Student: The target is acidic phospholipase A2 2 from Tropidechis carinatus: NLYQFGNMIQCANHGRRPTRHYMDYGCYCGKGGSGTPVDELDRCCQTHDDCYGEAEKLPACNYMMSGPYYNTYSYECNDGELTCKDNNDECKAFICNCDRTAAICFARAPYNDANWNIDTKTRC

The starting minibinder is: MSKFTKKQQKALDKLHDKIMKESGGKISEDQKILQKEAIENNFELFLAVMGDKLTEEELLEGFKNMVLDNFRLVQKESQ

A model of the two together, with the target as the first chain:
């Protein structure tokens, strides 16, 4: 779920960058978006949005009205290493891996302060 | 220096207290601090993602349920 995703972000970056720095970044980080991603970090967010879109298309998965944001999966963090556990059903495993991949992507990507809080109406 | 409304801060504090009570005193003082920080930081994230889509009541209830679901799953898996 989204609380777990926020904790994954902190796991992967070892608490070095507050989660709030990813809340309103580029065209895709935060509220979803449109247009061409502005950089590598923004591409991480676009990919995460697309991953959730693919999860909702899985024919055996009903994420209910809440969508993937509220689906609670089983994961662990060991010294910055994220693992989606084997006791997840197919639907939980898919969302867990969407979140894990994004958290790792955020930790690798360069952060450009100029791309935080951009005017998405004009630049996206 | 609260980033949250009084109603929001009260709800987050109540959620933290509920987790501390359900832990049965098995959480260290350092872990209590980290848990409170995680709750507040992730509510900030949740507001950024969902704040335009939900009422405040839906936000608080949805966030509470996500946090408790995770905590109870972690407790079960540690048994």
């Amino acid at each position: 779920n989204l609380y777990q995703f926020g904790n994954m972000i902190q796991c992967a970056n070892h608490g070095r960058r507050p989660t709030r720095h990813y809340m309103d970044y580029g065209c895709y980080c935060g509220k979803g978006g449109s247009g061409t991603p502005v950089d590598e970090l923004d591409r991480c967010c676009q990919t995460h949005d697309d991953c959730y879109g693919e999860a909702e298309k899985l024919p055996a998965c009903n994420y209910m009205m809440s969508g993937p944001y509220y689906n609670t999966y089983s994961y662990e963090c060991n010294d910055g290493e994220l693992t989606c556990k084997d006791n997840n059903d197919e639907c939980k495993a898919f969302i867990c891996n969407c979140d894990r991949t994004a958290a790792i992507c955020f930790a690798r990507a360069p952060y450009n302060d100029a791309n935080w809080n951009i005017d998405t109406k004009t630049r996206c | 220096m609260s980033k949250f409304t009084k109603k929001q801060q009260k709800a987050l504090d109540k959620l933290h207290d509920k987790i501390m009570k359900e832990s049965g005193g098995k959480i260290s003082e350092d872990q209590k601090i980290l848990q409170k920080e995680a709750i507040e930081n992730n509510f900030e994230l949740f507001l950024a993602v969902m704040g335009d889509k939900l009422t405040e009541e839906e936000l608080l209830e949805g966030f509470k349920n996500m946090v408790l679901d995770n905590f109870r799953l972690v407790q079960k898996e540690s048994q």

Where do they meet?

Tutor: Binder helices 2 and 3 cover the target's N-terminal helix around L2 and Y3, also reaching target T19, M23 and the stretch from Y69 to Y75. All structures and outcomes here are predictions, untested by experiment. Each trial alters the parent sequence, the best binder so far.

Student: Trial 1 is K32E/A38N/N70E. Binder K32 has no steady contact, A38 grazes target Y3 and N7, and N70 touches target Y3 and hydrogen-bonds to Q4. Is it predicted to strengthen binding?

Tutor: No, it is expected to weaken it. Binder N38 gains hydrogen bonds to target Y3 and N7, and E70 keeps the old contacts, but binder Q35 loses its bond to Y3, a possible cost.

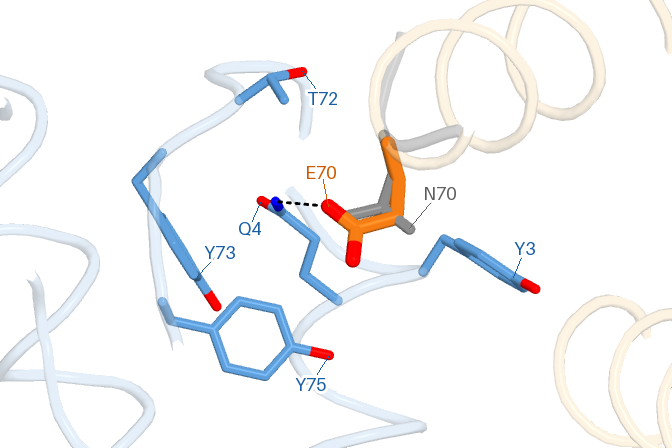
N70E near target Y3 and Q4, with the old side chain gray, the new orange and target residues blue. Each close-up shows one of several predicted models, with close polar atoms joined by dashes; a bond that most other predictions lack is treated as absent in the text.

Student: Trial 2 is M66I/D69A/N70D. These positions touch target N1, L2 and Y70; T72; and Y3 and Q4, respectively. How does it fare?

Tutor: Better, by prediction, so it becomes the parent sequence. Those contacts persist, and binder I66 adds target Y3. Branched isoleucine may fit more snugly, though no substitution is isolated.

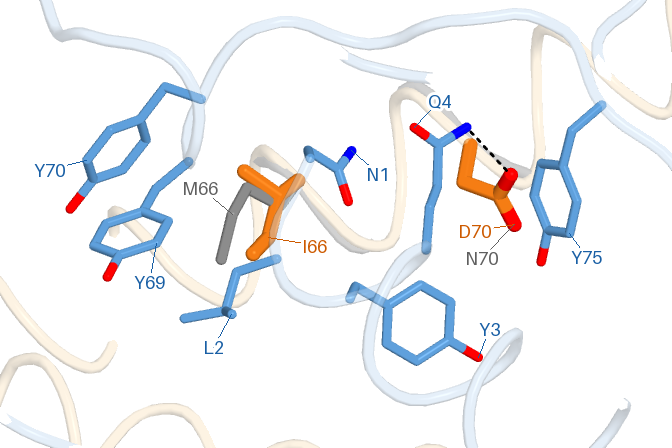
M66I/N70D near target N1, L2, Y3, Q4 and Y70.

Student: Trial 3 is N42L/M50L/E77K. Binder N42 touches target Y3 and G6 and hydrogen-bonds to N7. M50 touches target Y69 and Y70, while E77 bonds to target S74, N87 and K85. How does it bind?

Tutor: Far more weakly, the prediction says. No reliable pose emerges, so blaming a lost hydrogen bond or salt bridge is conjecture.

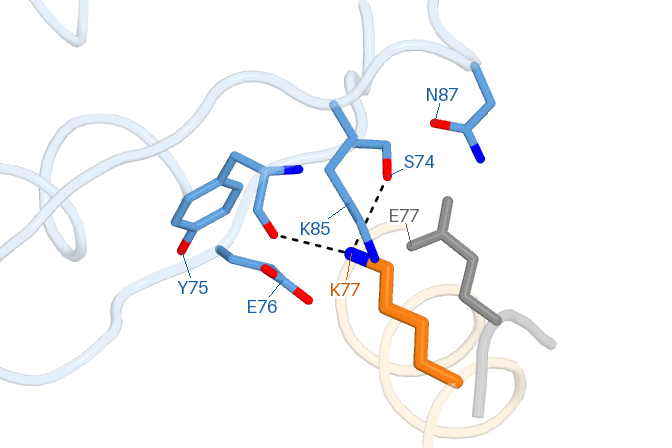
E77K near target S74, K85 and N87.

Student: Trial 4 is Q35A/V49K/E77K. Binder Q35 hydrogen-bonds to target Y3, V49 touches target L2 and Y69, and E77 pairs with target K85. Is binding expected to improve?

Tutor: No, it is predicted to weaken greatly. Binder K49 gains a salt bridge to target D49, but K77 faces the like-charged target K85. That repulsion, the lost Y3 bond and reduced packing on target L2 may outweigh the gain.

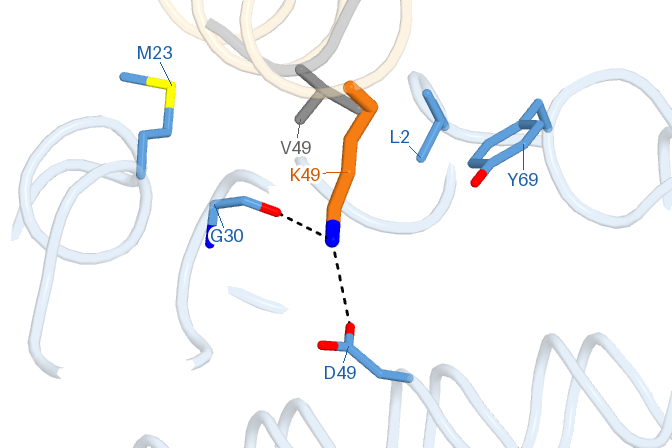
V49K near target L2, G30, D49 and Y69.

Student: Trial 5 is V49Q/M50L/D70E. The first two positions cover target L2, Y69 and Y70, and binder D70 bonds to target Q4. How does it compare?

Tutor: It is predicted to fare worse. Binder Q49 trades target Y69 for the G30 backbone, L50 loses target Y70, and E70 keeps its bond. Thinner hydrophobic packing may be responsible.

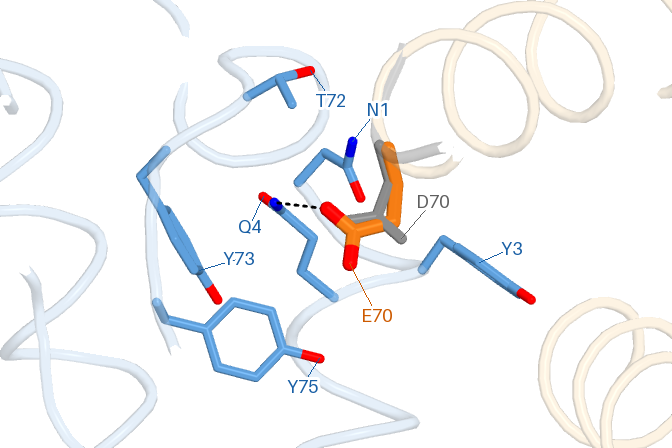
D70E near target Y3 and Q4.

Student: Trial 6 is N42Y/M50I/L73Q, at positions contacting target Y3, G6 and N7; Y69 and Y70; and S74. Describe its binding.

Tutor: It is expected to be far weaker, and the binder cannot be placed with confidence. Tyrosine may be too bulky against the target helix, but no contacts confirm that.

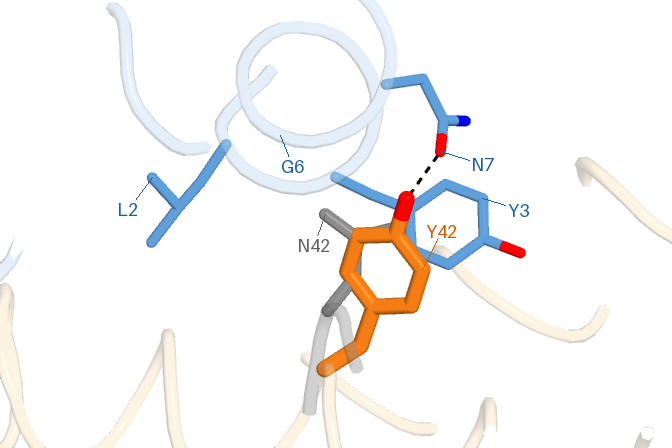
N42Y near target Y3, G6 and N7.

Student: Trial 7 is N42R/F46Y/V49M. Binder N42 bonds to target N7, while F46 and V49 share target L2 and touch Y70 and Y69, respectively. Is it predicted to bind more tightly?

Tutor: No, the modelled binding is weaker. Binder R42 adds hydrogen bonds to target G6 and Q10, but Y46 and M49 lose their tyrosine contacts, and binder L45 leaves target L2 and T19. The new bonds apparently cannot replace that packing.

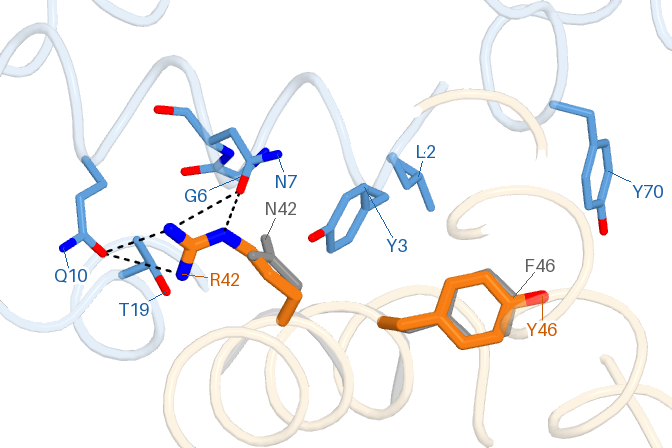
N42R/F46Y near target L2, G6, N7, Q10 and Y70.

Student: Trial 8 is N42I/I66S/D70E. Binder N42 and D70 bond to target N7 and Q4, and I66 lies against target N1, L2, Y3 and Y70. How does it fare?

Tutor: Far worse, by prediction. Binder S66 keeps only target N1, and I42 cannot bond to target N7. Small, polar serine plausibly leaves a hydrophobic patch uncovered, though the other substitutions may contribute.

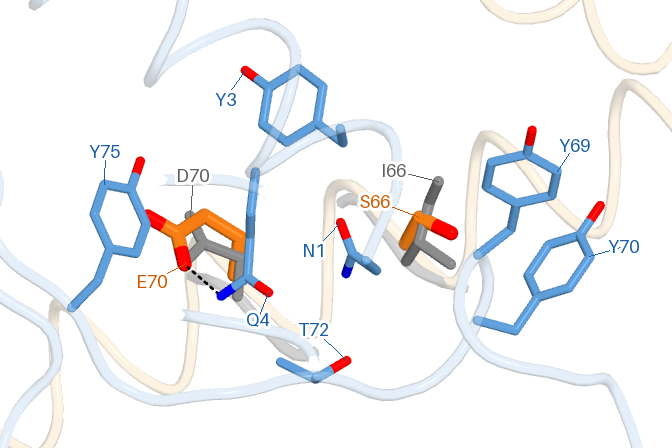
I66S/D70E near target N1, Y3, Q4 and Y70.

Student: Trial 9 is M50R/D70H, where the old residues touch target Y69 and Y70, and Y3 and Q4. How does it bind?

Tutor: About like the parent sequence, as modelled, so it is not kept. Binder H70 retains the bond to target Q4 and adds Y75, while R50 swaps target Y70 for L2, perhaps an even trade.

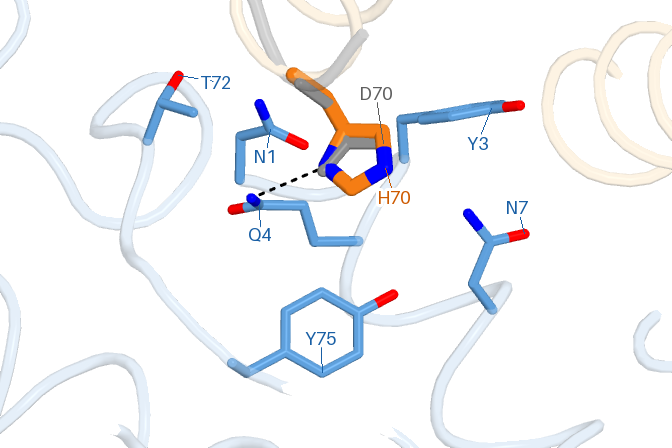
D70H near target Y3, Q4 and Y75.

Student: Trial 10 is A38Y/L45W/D52Y. Binder A38 grazes target Y3 and N7, L45 touches target L2, T19 and M23, and D52 pairs with target K31. Is it expected to strengthen binding?

Tutor: No, the predicted binding weakens greatly. Binder W45 adds target F5, I9 and Y22, and Y38 reaches target Q10, but the salt bridge disappears. That loss or crowding could explain it.

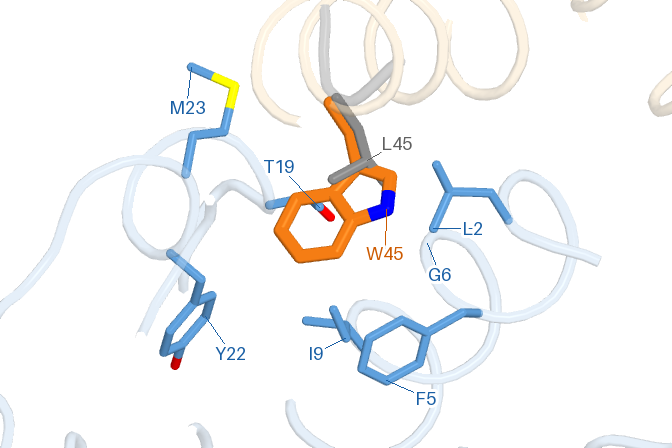
L45W near target L2, F5, I9, Y22 and M23.

Student: Trial 11 is L45F/A48S. Both old residues touch target M23, and the leucine also L2 and T19. How does it compare?

Tutor: It is predicted to fare worse, although binder F45 adds target F5, G6 and I9, and S48 keeps its contact. The contacts do not explain this.

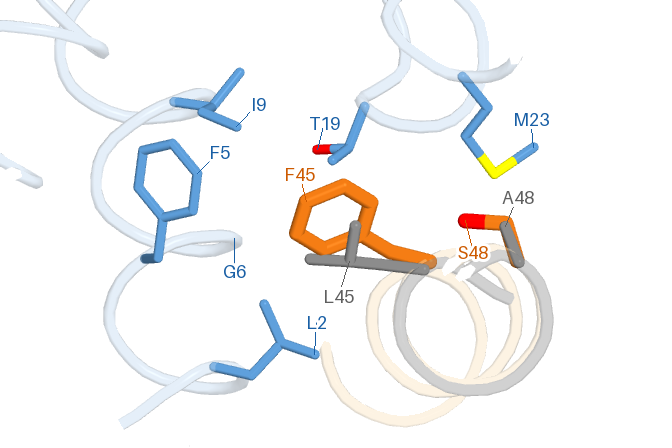
L45F/A48S near target F5, I9 and M23.

Student: Trial 12 is F63Y/V67L/D70T. All three positions touch target Y3, and the aspartate bonds to target Q4. Describe its binding.

Tutor: Predicted binding is about unchanged, so the parent sequence stays. Binder T70 bonds to target N1 instead, while binder I66 loses its backbone bond there. Gains and losses may cancel.

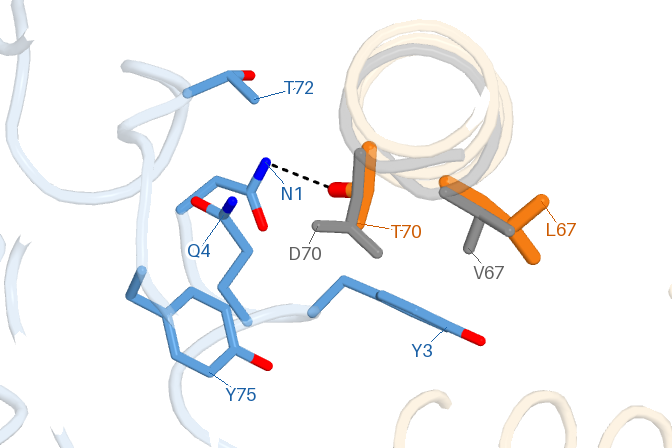
V67L/D70T near target N1, Y3 and Q4.

Student: Trial 13 is M20I/N41D/V74K, one substitution per binder helix, at positions without steady target contact. Is binding predicted to strengthen?

Tutor: Yes, a slight gain is expected, and all three carry forward. Binder D41 hydrogen-bonds to target T19, and K74 to target Y75, while I20 stays off the interface. These polar additions at the rim may help.

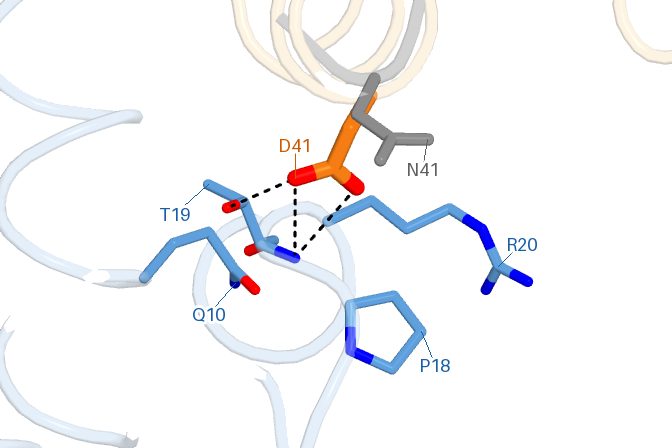
N41D near target P18, T19 and R20.

Student: Trial 14 is N42Q/L45F/F46I. Binder N42 bonds to target N7, and L45 and F46 share target L2. How does it fare?

Tutor: Worse, by prediction. Binder Q42 bonds to target G6 and T19 instead, and F45 adds target F5 and G6. Binder V49 and I66 lose target Y69 and Y70, respectively, suggesting that added bulk disturbs packing elsewhere.

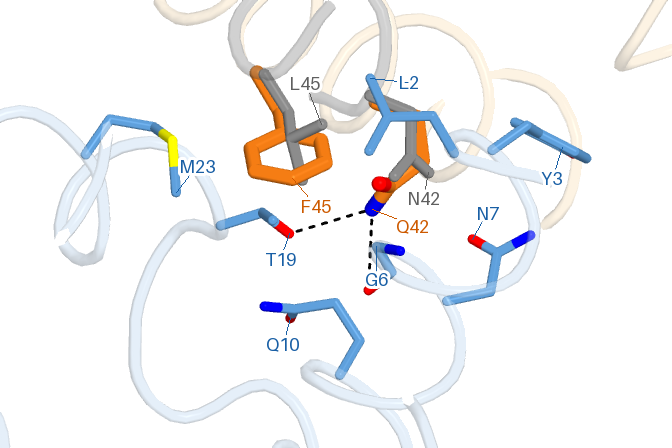
N42Q/L45F near target G6, N7 and T19.

Student: Trial 15 is I27L/F63Y. Binder I27 sits in a loop without steady target contact, and F63 touches target Y3. How does it bind?

Tutor: Slightly more tightly, as modelled, making it the parent sequence. Binder Y63 keeps that contact, and N42 gains a bond to the target Y3 backbone. Any benefit may be indirect.

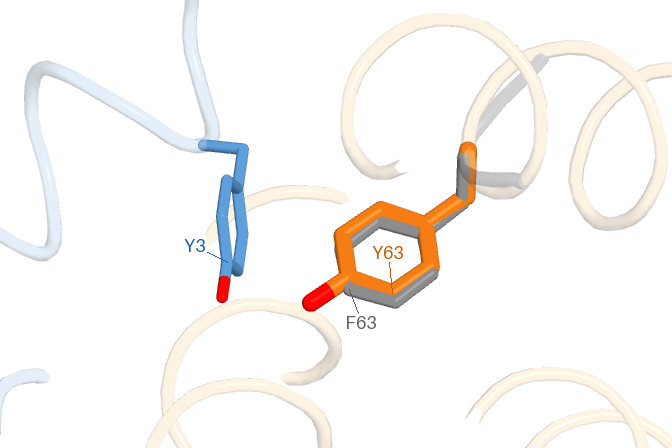
F63Y near target Y3.

Student: Trial 16 is Q35Y/M50L. Binder Q35 bonds to target Y3, and M50 now touches target L2, Y69 and Y70. Is improvement expected?

Tutor: No, it is probably neutral and is not kept. Binder Y35 only grazes target Y3, and binder D41 loses its hydrogen bonds. Target Y70 passes from binder position 50 to F46, perhaps limiting the cost.

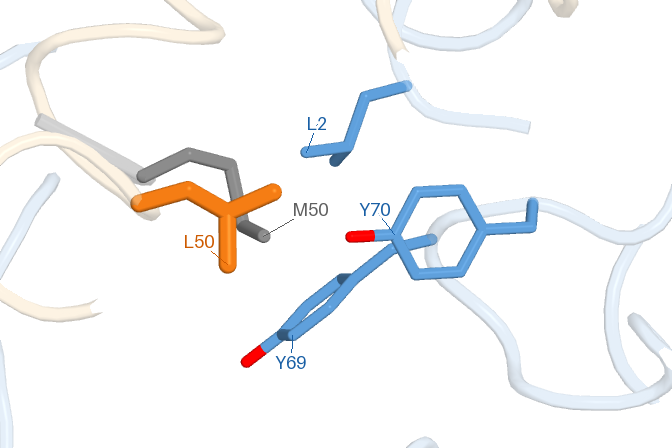
M50L near target L2, Y69 and Y70.

Student: Trial 17 is L54M/A69S/D70L. Binder loop residue L54 grazes target Y70, A69 touches target T72, and D70 bonds to target Q4. How does it fare?

Tutor: Far worse, by prediction. Binder S69 leaves target T72, L70 cannot bond to target Q4, and hydrogen bonds to target Y3 vanish. Losing this polar network may be the cause.

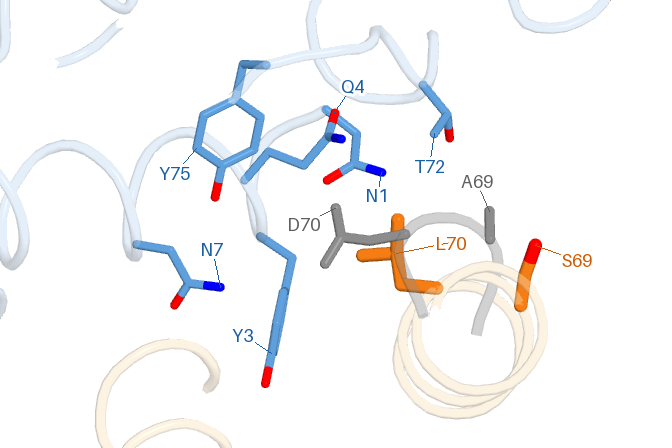
A69S/D70L near target Y3, Q4 and T72.

Student: Which design is best overall?

Tutor: The trial 15 design, carrying M20I/I27L/N41D/F63Y/M66I/D69A/N70D/V74K, is predicted to be far better than the start, with a confidently modelled interface: MSKFTKKQQKALDKLHDKIIKESGGKLSEDQKILQKEAIEDNFELFLAVMGDKLTEEELLEGYKNIVLADFRLKQKESQ

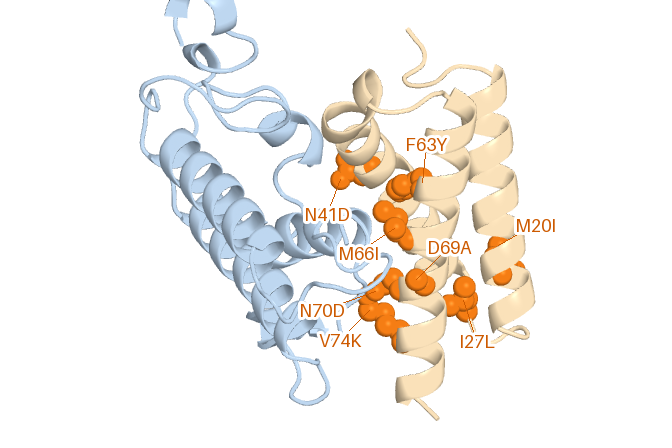
The final complex, with the target pale blue, the binder pale orange and substituted side chains as orange spheres.

Student: What does this target want from a binder?

Tutor: The predictions favor hydrophobic binder residues L45, F46, V49 and I66 around target L2, with an aromatic at binder position 63 against target Y3. They favor compact hydrogen-bonding residues nearby: binder N42 for target N7, and D70 for target Q4, although histidine or threonine seems tolerated at 70. At the rim, they favor acidic binder D52 and E77 facing target K31 and K85, and possibly polar partners at 41 and 74 for target T19 and Y75.

They disfavor replacing binder N42, aromatics at 45, longer side chains at 49, serine at 66, glutamate or leucine at 70, and lysine at 77. Because the substitutions come in groups, each preference is an inference, and extra contacts alone do not ensure better predicted binding.